# Nanobody design review: UPF0235 protein DCR17_03135

The target was UPF0235 protein DCR17_03135, from Verrucomicrobiota.

Target sequence: MRETPKGIVISIKIQPGASREECVGLQAEALKIRVTAPPVDSAANKALIKFLSKKIRIPKSHVTIIKGDTSRHKQILLAGLKPADLDPFFLKSCAS

Starting nanobody (VHH), numbered sequentially rather than by an antibody scheme: EVQLVESGGGLVQAGGSLRLSCVASGITVEDSALAWYRQPPGNERDWVATIVGDLTMYADSVKGRFTVSRDNAKNTLYLQMNSLEPEDTATYYCWDYETKIWGQGTLVTVSS

Predicted complex (target, then binder):
Amino acid sequence: MRETPKGIVISIKIQPGASREECVGLQAEALKIRVTAPPVDSAANKALIKFLSKKIRIPKSHVTIIKGDTSRHKQILLAGLKPADLDPFFLKSCAS
Amino acid sequence: EVQLVESGGGLVQAGGSLRLSCVASGITVEDSALAWYRQPPGNERDWVATIVGDLTMYADSVKGRFTVSRDNAKNTLYLQMNSLEPEDTATYYCWDYETKIWGQGTLVTVSS
Repeated sequence: MRETPKGIVISIKIQPGASREECVGLQAEALKIRVTAPPVDSAANKALIKFLSKKIRIPKSHVTIIKGDTSRHKQILLAGLKPADLDPFFLKSCAS
Repeated sequence: EVQLVESGGGLVQAGGSLRLSCVASGITVEDSALAWYRQPPGNERDWVATIVGDLTMYADSVKGRFTVSRDNAKNTLYLQMNSLEPEDTATYYCWDYETKIWGQGTLVTVSS
């Protein structure tokens, strides 16, 4: 996780076509996130943005894929957030 | 009442190591989302690390040098700091995400 003037940047590894949407924890320093959308870039990306917006409780417009639009390895900007603003319930859901 | 009490700060030479402790009461460290922050002299408080369950996250400036951990039996959060640099000089705080409670801080001074 990286702090920038625009917000925080997180590294994500997306797994499309899953049976449910969930944060699975860290894998190679990226948060592994499962989505039910098919492995089509636009569908998977939209599902990821919706998932993060809902779980972190920020608007979808504040969730931006800044790198990896066509990759399973993505960098996501969470606009206007600092590390202290991360929802403890989201953090706990990503932990075991 | 929730309290967080940091200790283990002191003077250390560059390249050295130090382990900070944060003893908690009123919360269970095992079940909590907790963080380490630091405030360099004359500067704002900077995020260092977060721990929740088996999830750990680090600021880029400390990644590979610092390790956050806990001892659930002692209800204590740790920060192991290795390869210390003068830029690591700060007052170090532990912080609880849910209650927003800060500890009092422990001063770390790294000399060249």

All structures and outcomes here were computed from a structural model and, though plausible, have not been checked by experiment.

## V52->P

Binder residue V52, in CDR2, rested against the target's helical residues L91, K92 and A95. With proline in its place, predicted affinity decreased sharply. The candidate could not be placed reliably on the target. Proline restricts the backbone and lacks an amide hydrogen, so it may have distorted this part of CDR2. The starting design remained the template, the best design so far and the base for the next candidate.

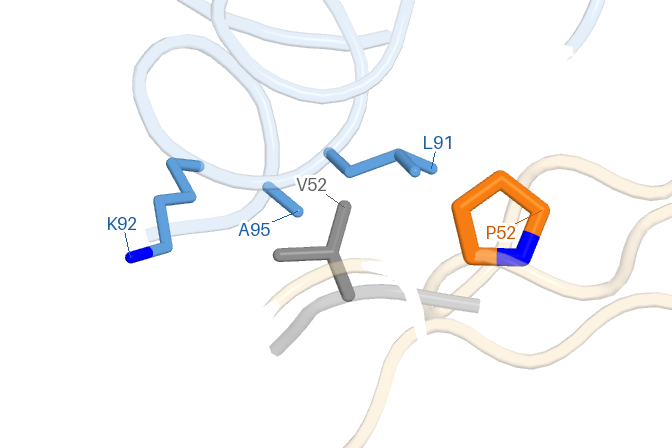
V52->P beside target L91, K92 and A95, with the old side chain in gray, the new one in orange and target residues in blue. Each close-up shows one of several predicted models, with close polar atoms joined by dashes; a bond that most other predictions lack is treated as absent in the text.

## E30->R, T56->V and Y58->L

E30 in CDR1 had no consistent target contact, while T56 and Y58 in CDR2 only grazed target L26 and M1, respectively. Together the substitutions were expected to help, and this candidate became the template. R30 still had no regular partner, and V56 and L58 were as marginal as their predecessors. The contacts did not explain the gain, and no single substitution could be credited.

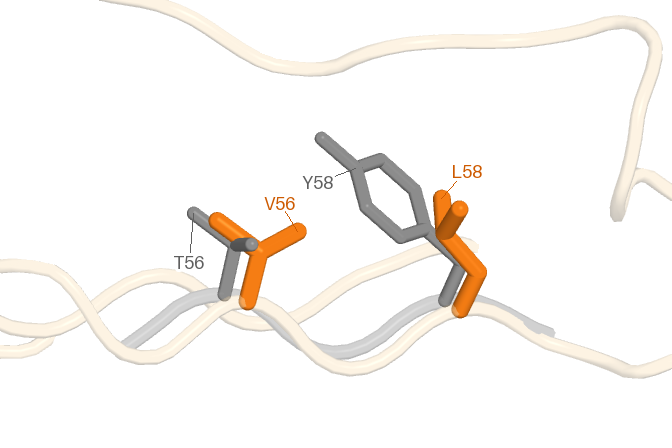
T56->V and Y58->L, with no target residue near enough to be drawn.

## L55->A

L55 in CDR2 lay against the target's strand residue L26 and against its C94. The modelled interface deteriorated greatly with alanine, and the template kept leucine. A55 still met L26 but no longer reached C94, while binder Y97 gained packing against target P83. In this template, the nonpolar surface that leucine buried was probably hard to spare.

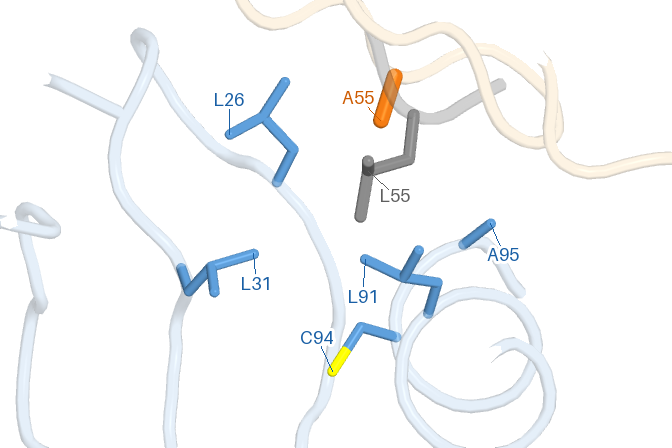
L55->A among target L26, L31, L91, C94 and A95.

## A33->V

A33 in CDR1 only just reached the target's helical residues P88 and K92. Valine increased predicted affinity and was carried forward. V33 settled against target P88, L91 and K92, although binder framework residue Y37 lost its hydrogen bond to the backbone of target A84. The added methyl groups likely filled space beside the proline ring, the leucine and the hydrocarbon stem of the lysine, outweighing that loss.

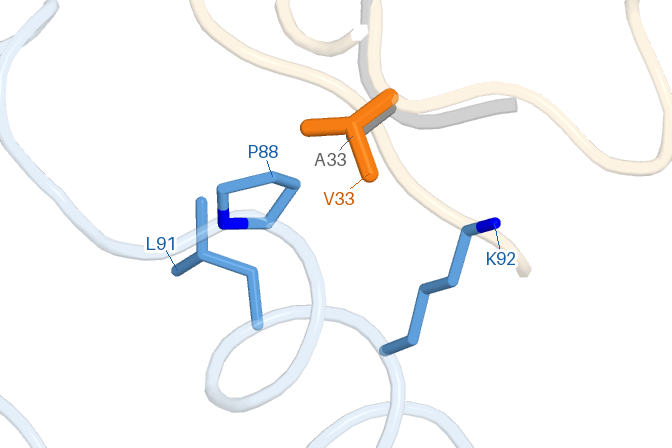
A33->V facing target P88, L91 and K92.

## V33->I

This candidate added a carbon to V33, which sat against target P88, L91 and K92. The substitution was expected to hurt badly, so valine stayed. No dependable binding arrangement emerged with isoleucine. The space against the helix may have been big enough to reward a step up from alanine, yet too tight for anything longer than valine.

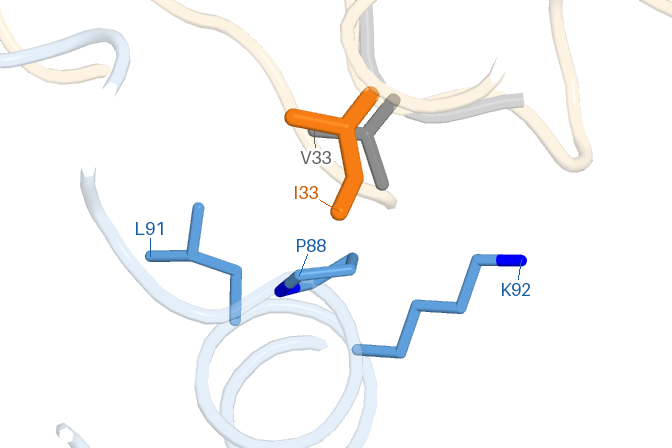
V33->I next to target P88, L91 and K92.

## Y97->L

Y97 in CDR3 hydrogen-bonded to the backbone of target P83 and lay across target P83, A84, P88 and L91. Predicted affinity fell steeply with leucine, and the candidate was dropped. Its position on the target was uncertain. Leucine is nonpolar but has neither a broad ring nor a hydroxyl, so it probably could not reproduce tyrosine's combination of proline packing and hydrogen bonding.

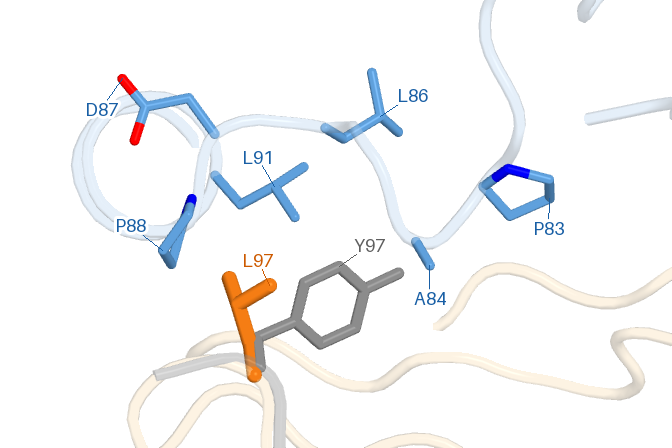
Y97->L laid onto the template's pose, near target P83, A84, P88 and L91.

## M57->V

M57 in CDR2 leaned on the target's N-terminal residue, M1. Valine made the modelled interface deteriorate severely and was not adopted. The model found no convincing way to seat this candidate. A short side chain branched near the backbone plausibly lacked the reach and flexibility that let methionine meet the target.

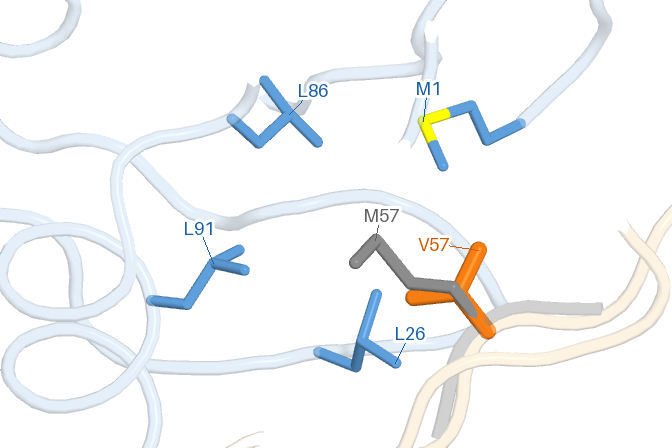
M57->V superimposed on the template's pose, with target M1, L26, L86 and L91.

## E98->K

E98 in CDR3 touched target P88 and formed a salt bridge with target K92. Reversing its charge brought a large decrease in predicted affinity, and glutamate was retained. The candidate had no well-defined bound position. The likely cause was that an attraction to K92 had been replaced by repulsion between two lysines.

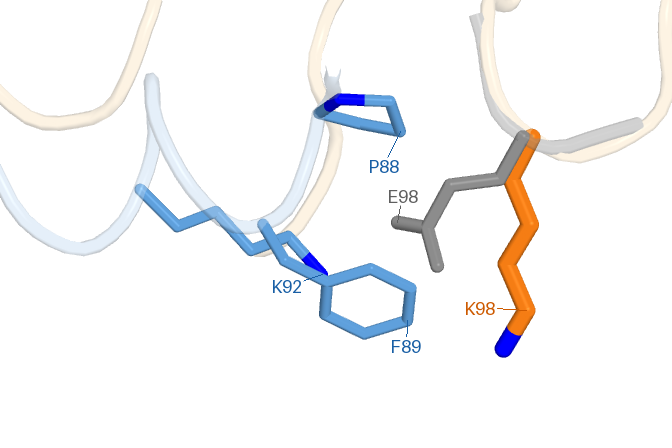
E98->K laid onto the template's pose, beside target P88, F89 and K92.

## E98->D

Here the same glutamate, the partner of target P88 and K92, was shortened by a carbon with its charge intact. This was expected to hurt, though less than lysine, and the template stood. D98 kept both the P88 contact and the salt bridge, so no lost contact accounted for the result. The shorter side chain may have made them with poorer geometry.

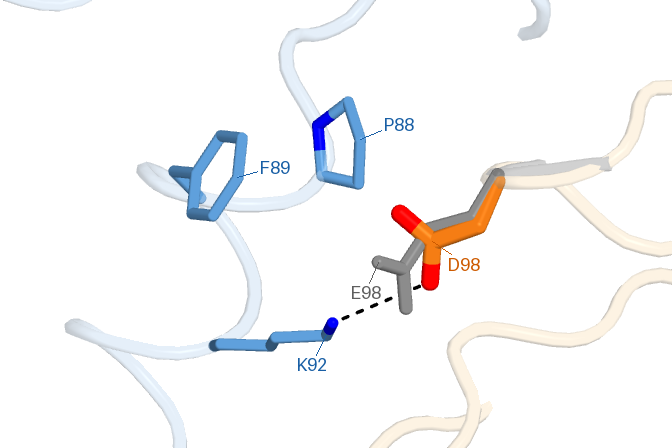
E98->D alongside target P88, F89 and K92.

## T50->V, G53->R and L58->F

These CDR2 residues made only glancing contact: T50 with target L91, G53 with target A95 and L58 with target M1. With all three replaced, the modelled interface deteriorated greatly, and none of the substitutions was kept. The complex was too uncertain for new contacts to be read. Added bulk at 53 or 58, or loss of the hydroxyl at 50, could have contributed, but their effects could not be separated.

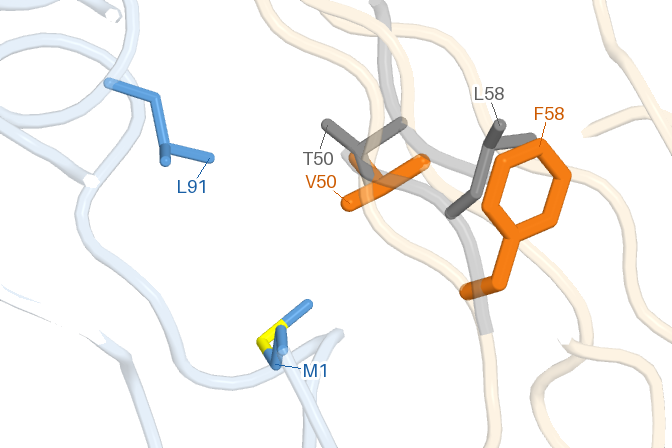
T50->V and L58->F with target M1 and L91.

## Y97->K

Lysine replaced the tyrosine that covered target P83, A84, P88 and L91 and bonded to the P83 backbone. Predicted affinity decreased drastically, leaving the template unchanged. No trustworthy placement was found. Lysine can donate hydrogen bonds, but a flexible, charged chain was probably a poor stand-in for an aromatic ring on this nonpolar patch.

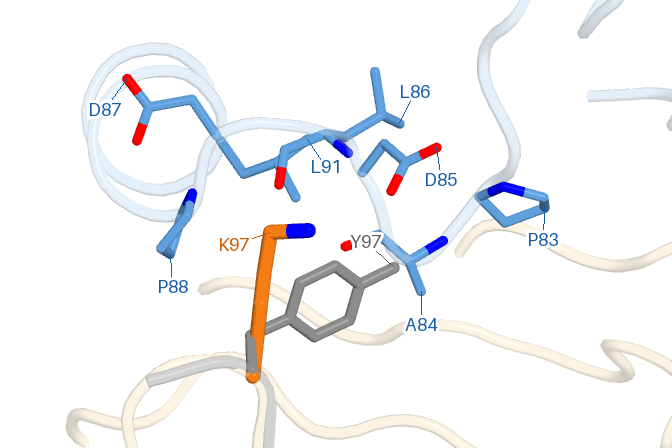
Y97->K overlaid on the template's pose, among target residues including P83, A84, P88 and L91.

## D54->T, L55->H and A59->Y

In the template's CDR2, D54 brushed target A95, L55 lay against target L26, C94 and A95, and A59 skimmed target M1. The combination was expected to hurt severely and was discarded. The candidate did not settle into a clear binding mode. A polar histidine on a nonpolar surface or a bulky tyrosine at 59 might have been responsible, though an effect of threonine at 54 could not be excluded.

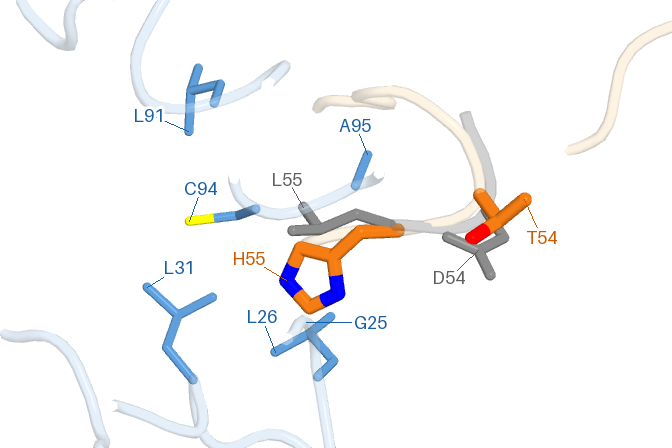
L55->H and D54->T laid onto the template's pose, near target L26, L91, C94 and A95.

## G53->V

G53 in CDR2 had only a faint contact with target A95. The modelled interface deteriorated when it became valine, so glycine stayed. V53 did press against A95, showing that an added contact need not be a gain. The loop may have depended on a backbone shape that glycine adopts more easily than residues with side chains.

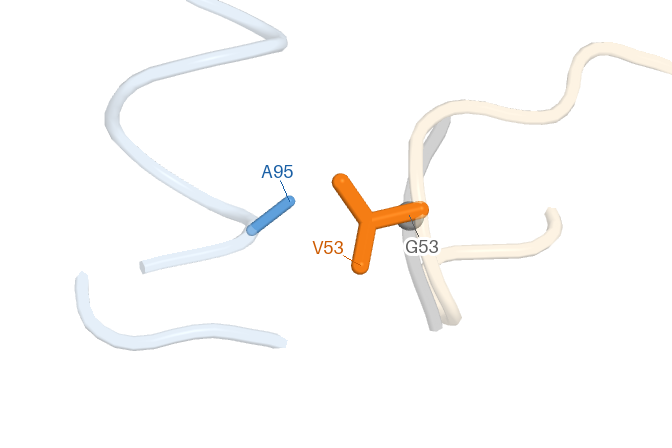
G53->V beside target A95.

## V56->L

V56 in CDR2 sat at the fringe of the interface, just within reach of target L26. Leucine left predicted affinity essentially unchanged, and the template kept valine. L56 met L26 just as lightly, which suggested that the extra carbon found little additional surface to bury.

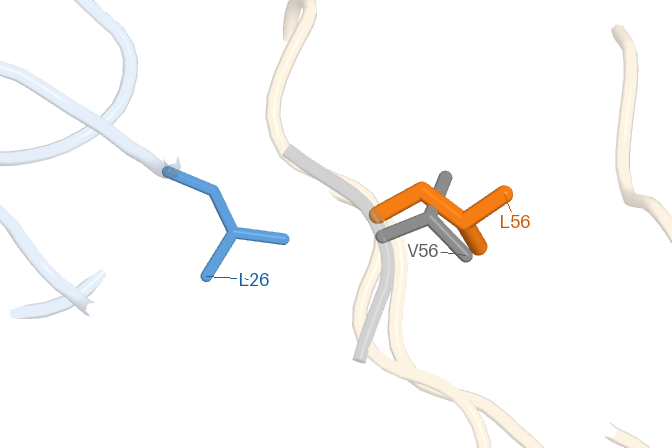
V56->L near target L26.

## L55->A

Alanine was tried again at 55, now in the template carrying V33, where L55 contacted target L26, C94 and A95. This time predicted affinity increased, and the candidate became the template. A55 retained only the L26 contact. Elsewhere, binder L58 gained a backbone hydrogen bond to the target's loop residue E29, binder E98 gained packing against target F89, and binder Y97 lost its contact with target L91.

The only difference between the two templates was A33->V, so position 33 determined how this substitution fared. One reading was that, with V33 supporting the binder against the helix, a smaller residue at 55 allowed a useful shift in seating.

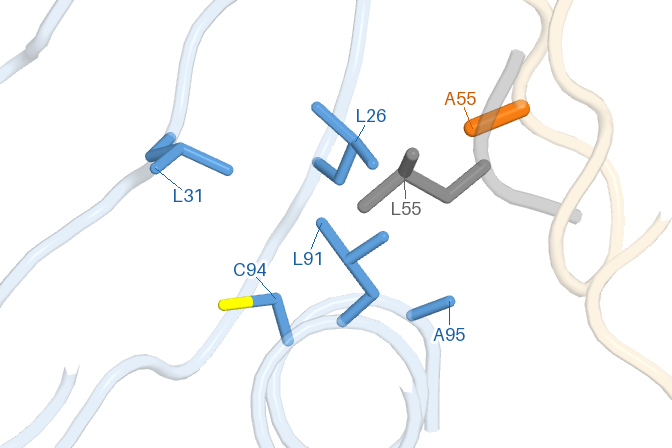
L55->A in the V33 template, with target L26, L31, L91, C94 and A95.

## Y97->Q

Y97 still bonded to the backbone of target P83 and rested on target P83, A84 and P88. With glutamine, the modelled interface deteriorated sharply, and tyrosine was kept. The model could not locate the candidate on the target with any certainty. Glutamine offers hydrogen bonding without a flat nonpolar face, and together with leucine and lysine it suggested that the ring was important here.

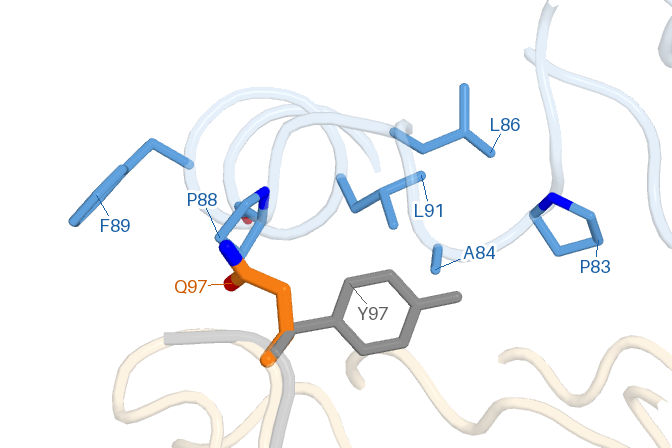
Y97->Q superimposed on the template's pose, with target P83, A84, P88 and their neighbours.

## V56->K

In the current template, V56 lightly touched target E29. Lysine was expected to hurt and was not carried forward. Despite their opposite charges, K56 only grazed E29 and formed no salt bridge, while binder E98 lost its contact with target F89. That distant loss hinted at a small change in seating, but the local contacts offered no explanation.

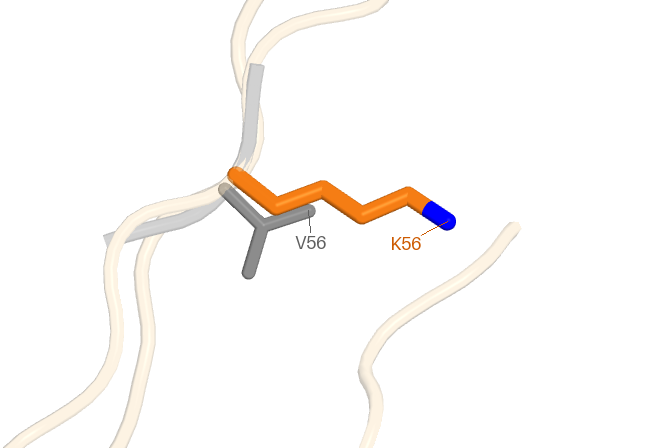
V56->K, with no target residue close enough to appear.

## V33->Y, L58->N and Y97->K

This candidate altered all three CDRs. V33 sat against target P88 and K92, L58 made its backbone hydrogen bond to target E29, and Y97 covered target P83, A84 and P88 while bonding to the P83 backbone. Predicted affinity dropped far below that of the template, which was retained. No credible bound arrangement remained. Lysine at 97 had already been very damaging alone, and tyrosine at 33 probably crowded a site that had not accepted isoleucine, but the share of each substitution was unknown.

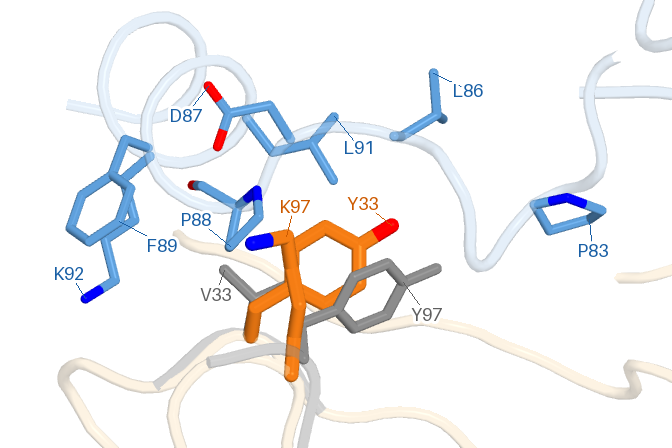
Y97->K and V33->Y laid onto the template's pose, near target P83, P88, L91 and K92.

## The final design

The best design overall carried E30->R, A33->V, L55->A, T56->V and Y58->L. Its predicted affinity was far higher than that of the starting nanobody, and its interface was modelled with confidence.

Final sequence: EVQLVESGGGLVQAGGSLRLSCVASGITVRDSVLAWYRQPPGNERDWVATIVGDAVMLADSVKGRFTVSRDNAKNTLYLQMNSLEPEDTATYYCWDYETKIWGQGTLVTVSS

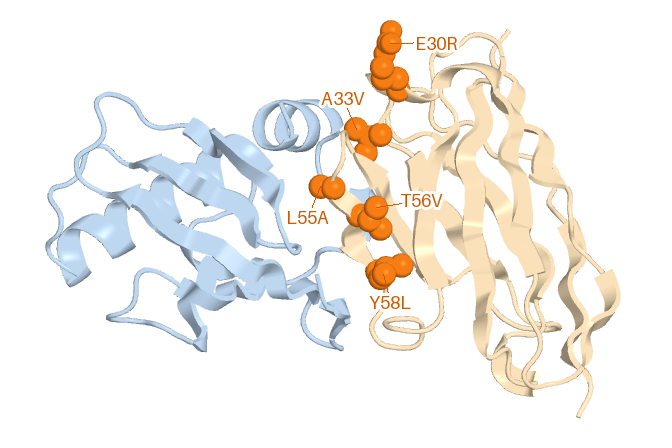
The whole final complex, with the target in pale blue, the binder in pale orange and the side chains that differ from the start as orange spheres.

## What the predictions favored

The predictions favored a close fit to the target's largely helical stretch from P83 to A95. In the binder's CDR3, that meant tyrosine at 97, to cover target P83, A84 and P88 and bond to the P83 backbone, and glutamate at 98, to pair with target K92 and reach P88 and F89. Valine was the best residue tried at binder position 33, against target P88 and K92, and was also preferred at 52, against target L91, K92 and A95. Binder W95 on target A84 and a backbone hydrogen bond from binder D31 to target K92 completed this region, though neither residue was varied.

A second region involved target M1, R2, L26 and E29. Here the model preferred a long, flexible methionine at binder position 57 and, provided V33 was present, a small alanine at 55. Binder position 56 accepted valine or leucine, and L58 contributed a backbone hydrogen bond to target E29. The binder's framework also took part through residues that were never substituted: W47 lay against target M1 and P83, D60 touched target R2, and K63 formed a salt bridge with target E29.

On the binder, the predictions argued against proline at 52, anything larger than valine at 33, replacing glycine at 53, lysine at 56, valine at 57, losing the tyrosine at 97, and shortening or reversing the charge of the side chain at 98. They also favored revisiting a rejected substitution once packing elsewhere had changed, since the preferred size at 55 depended on the residue at 33.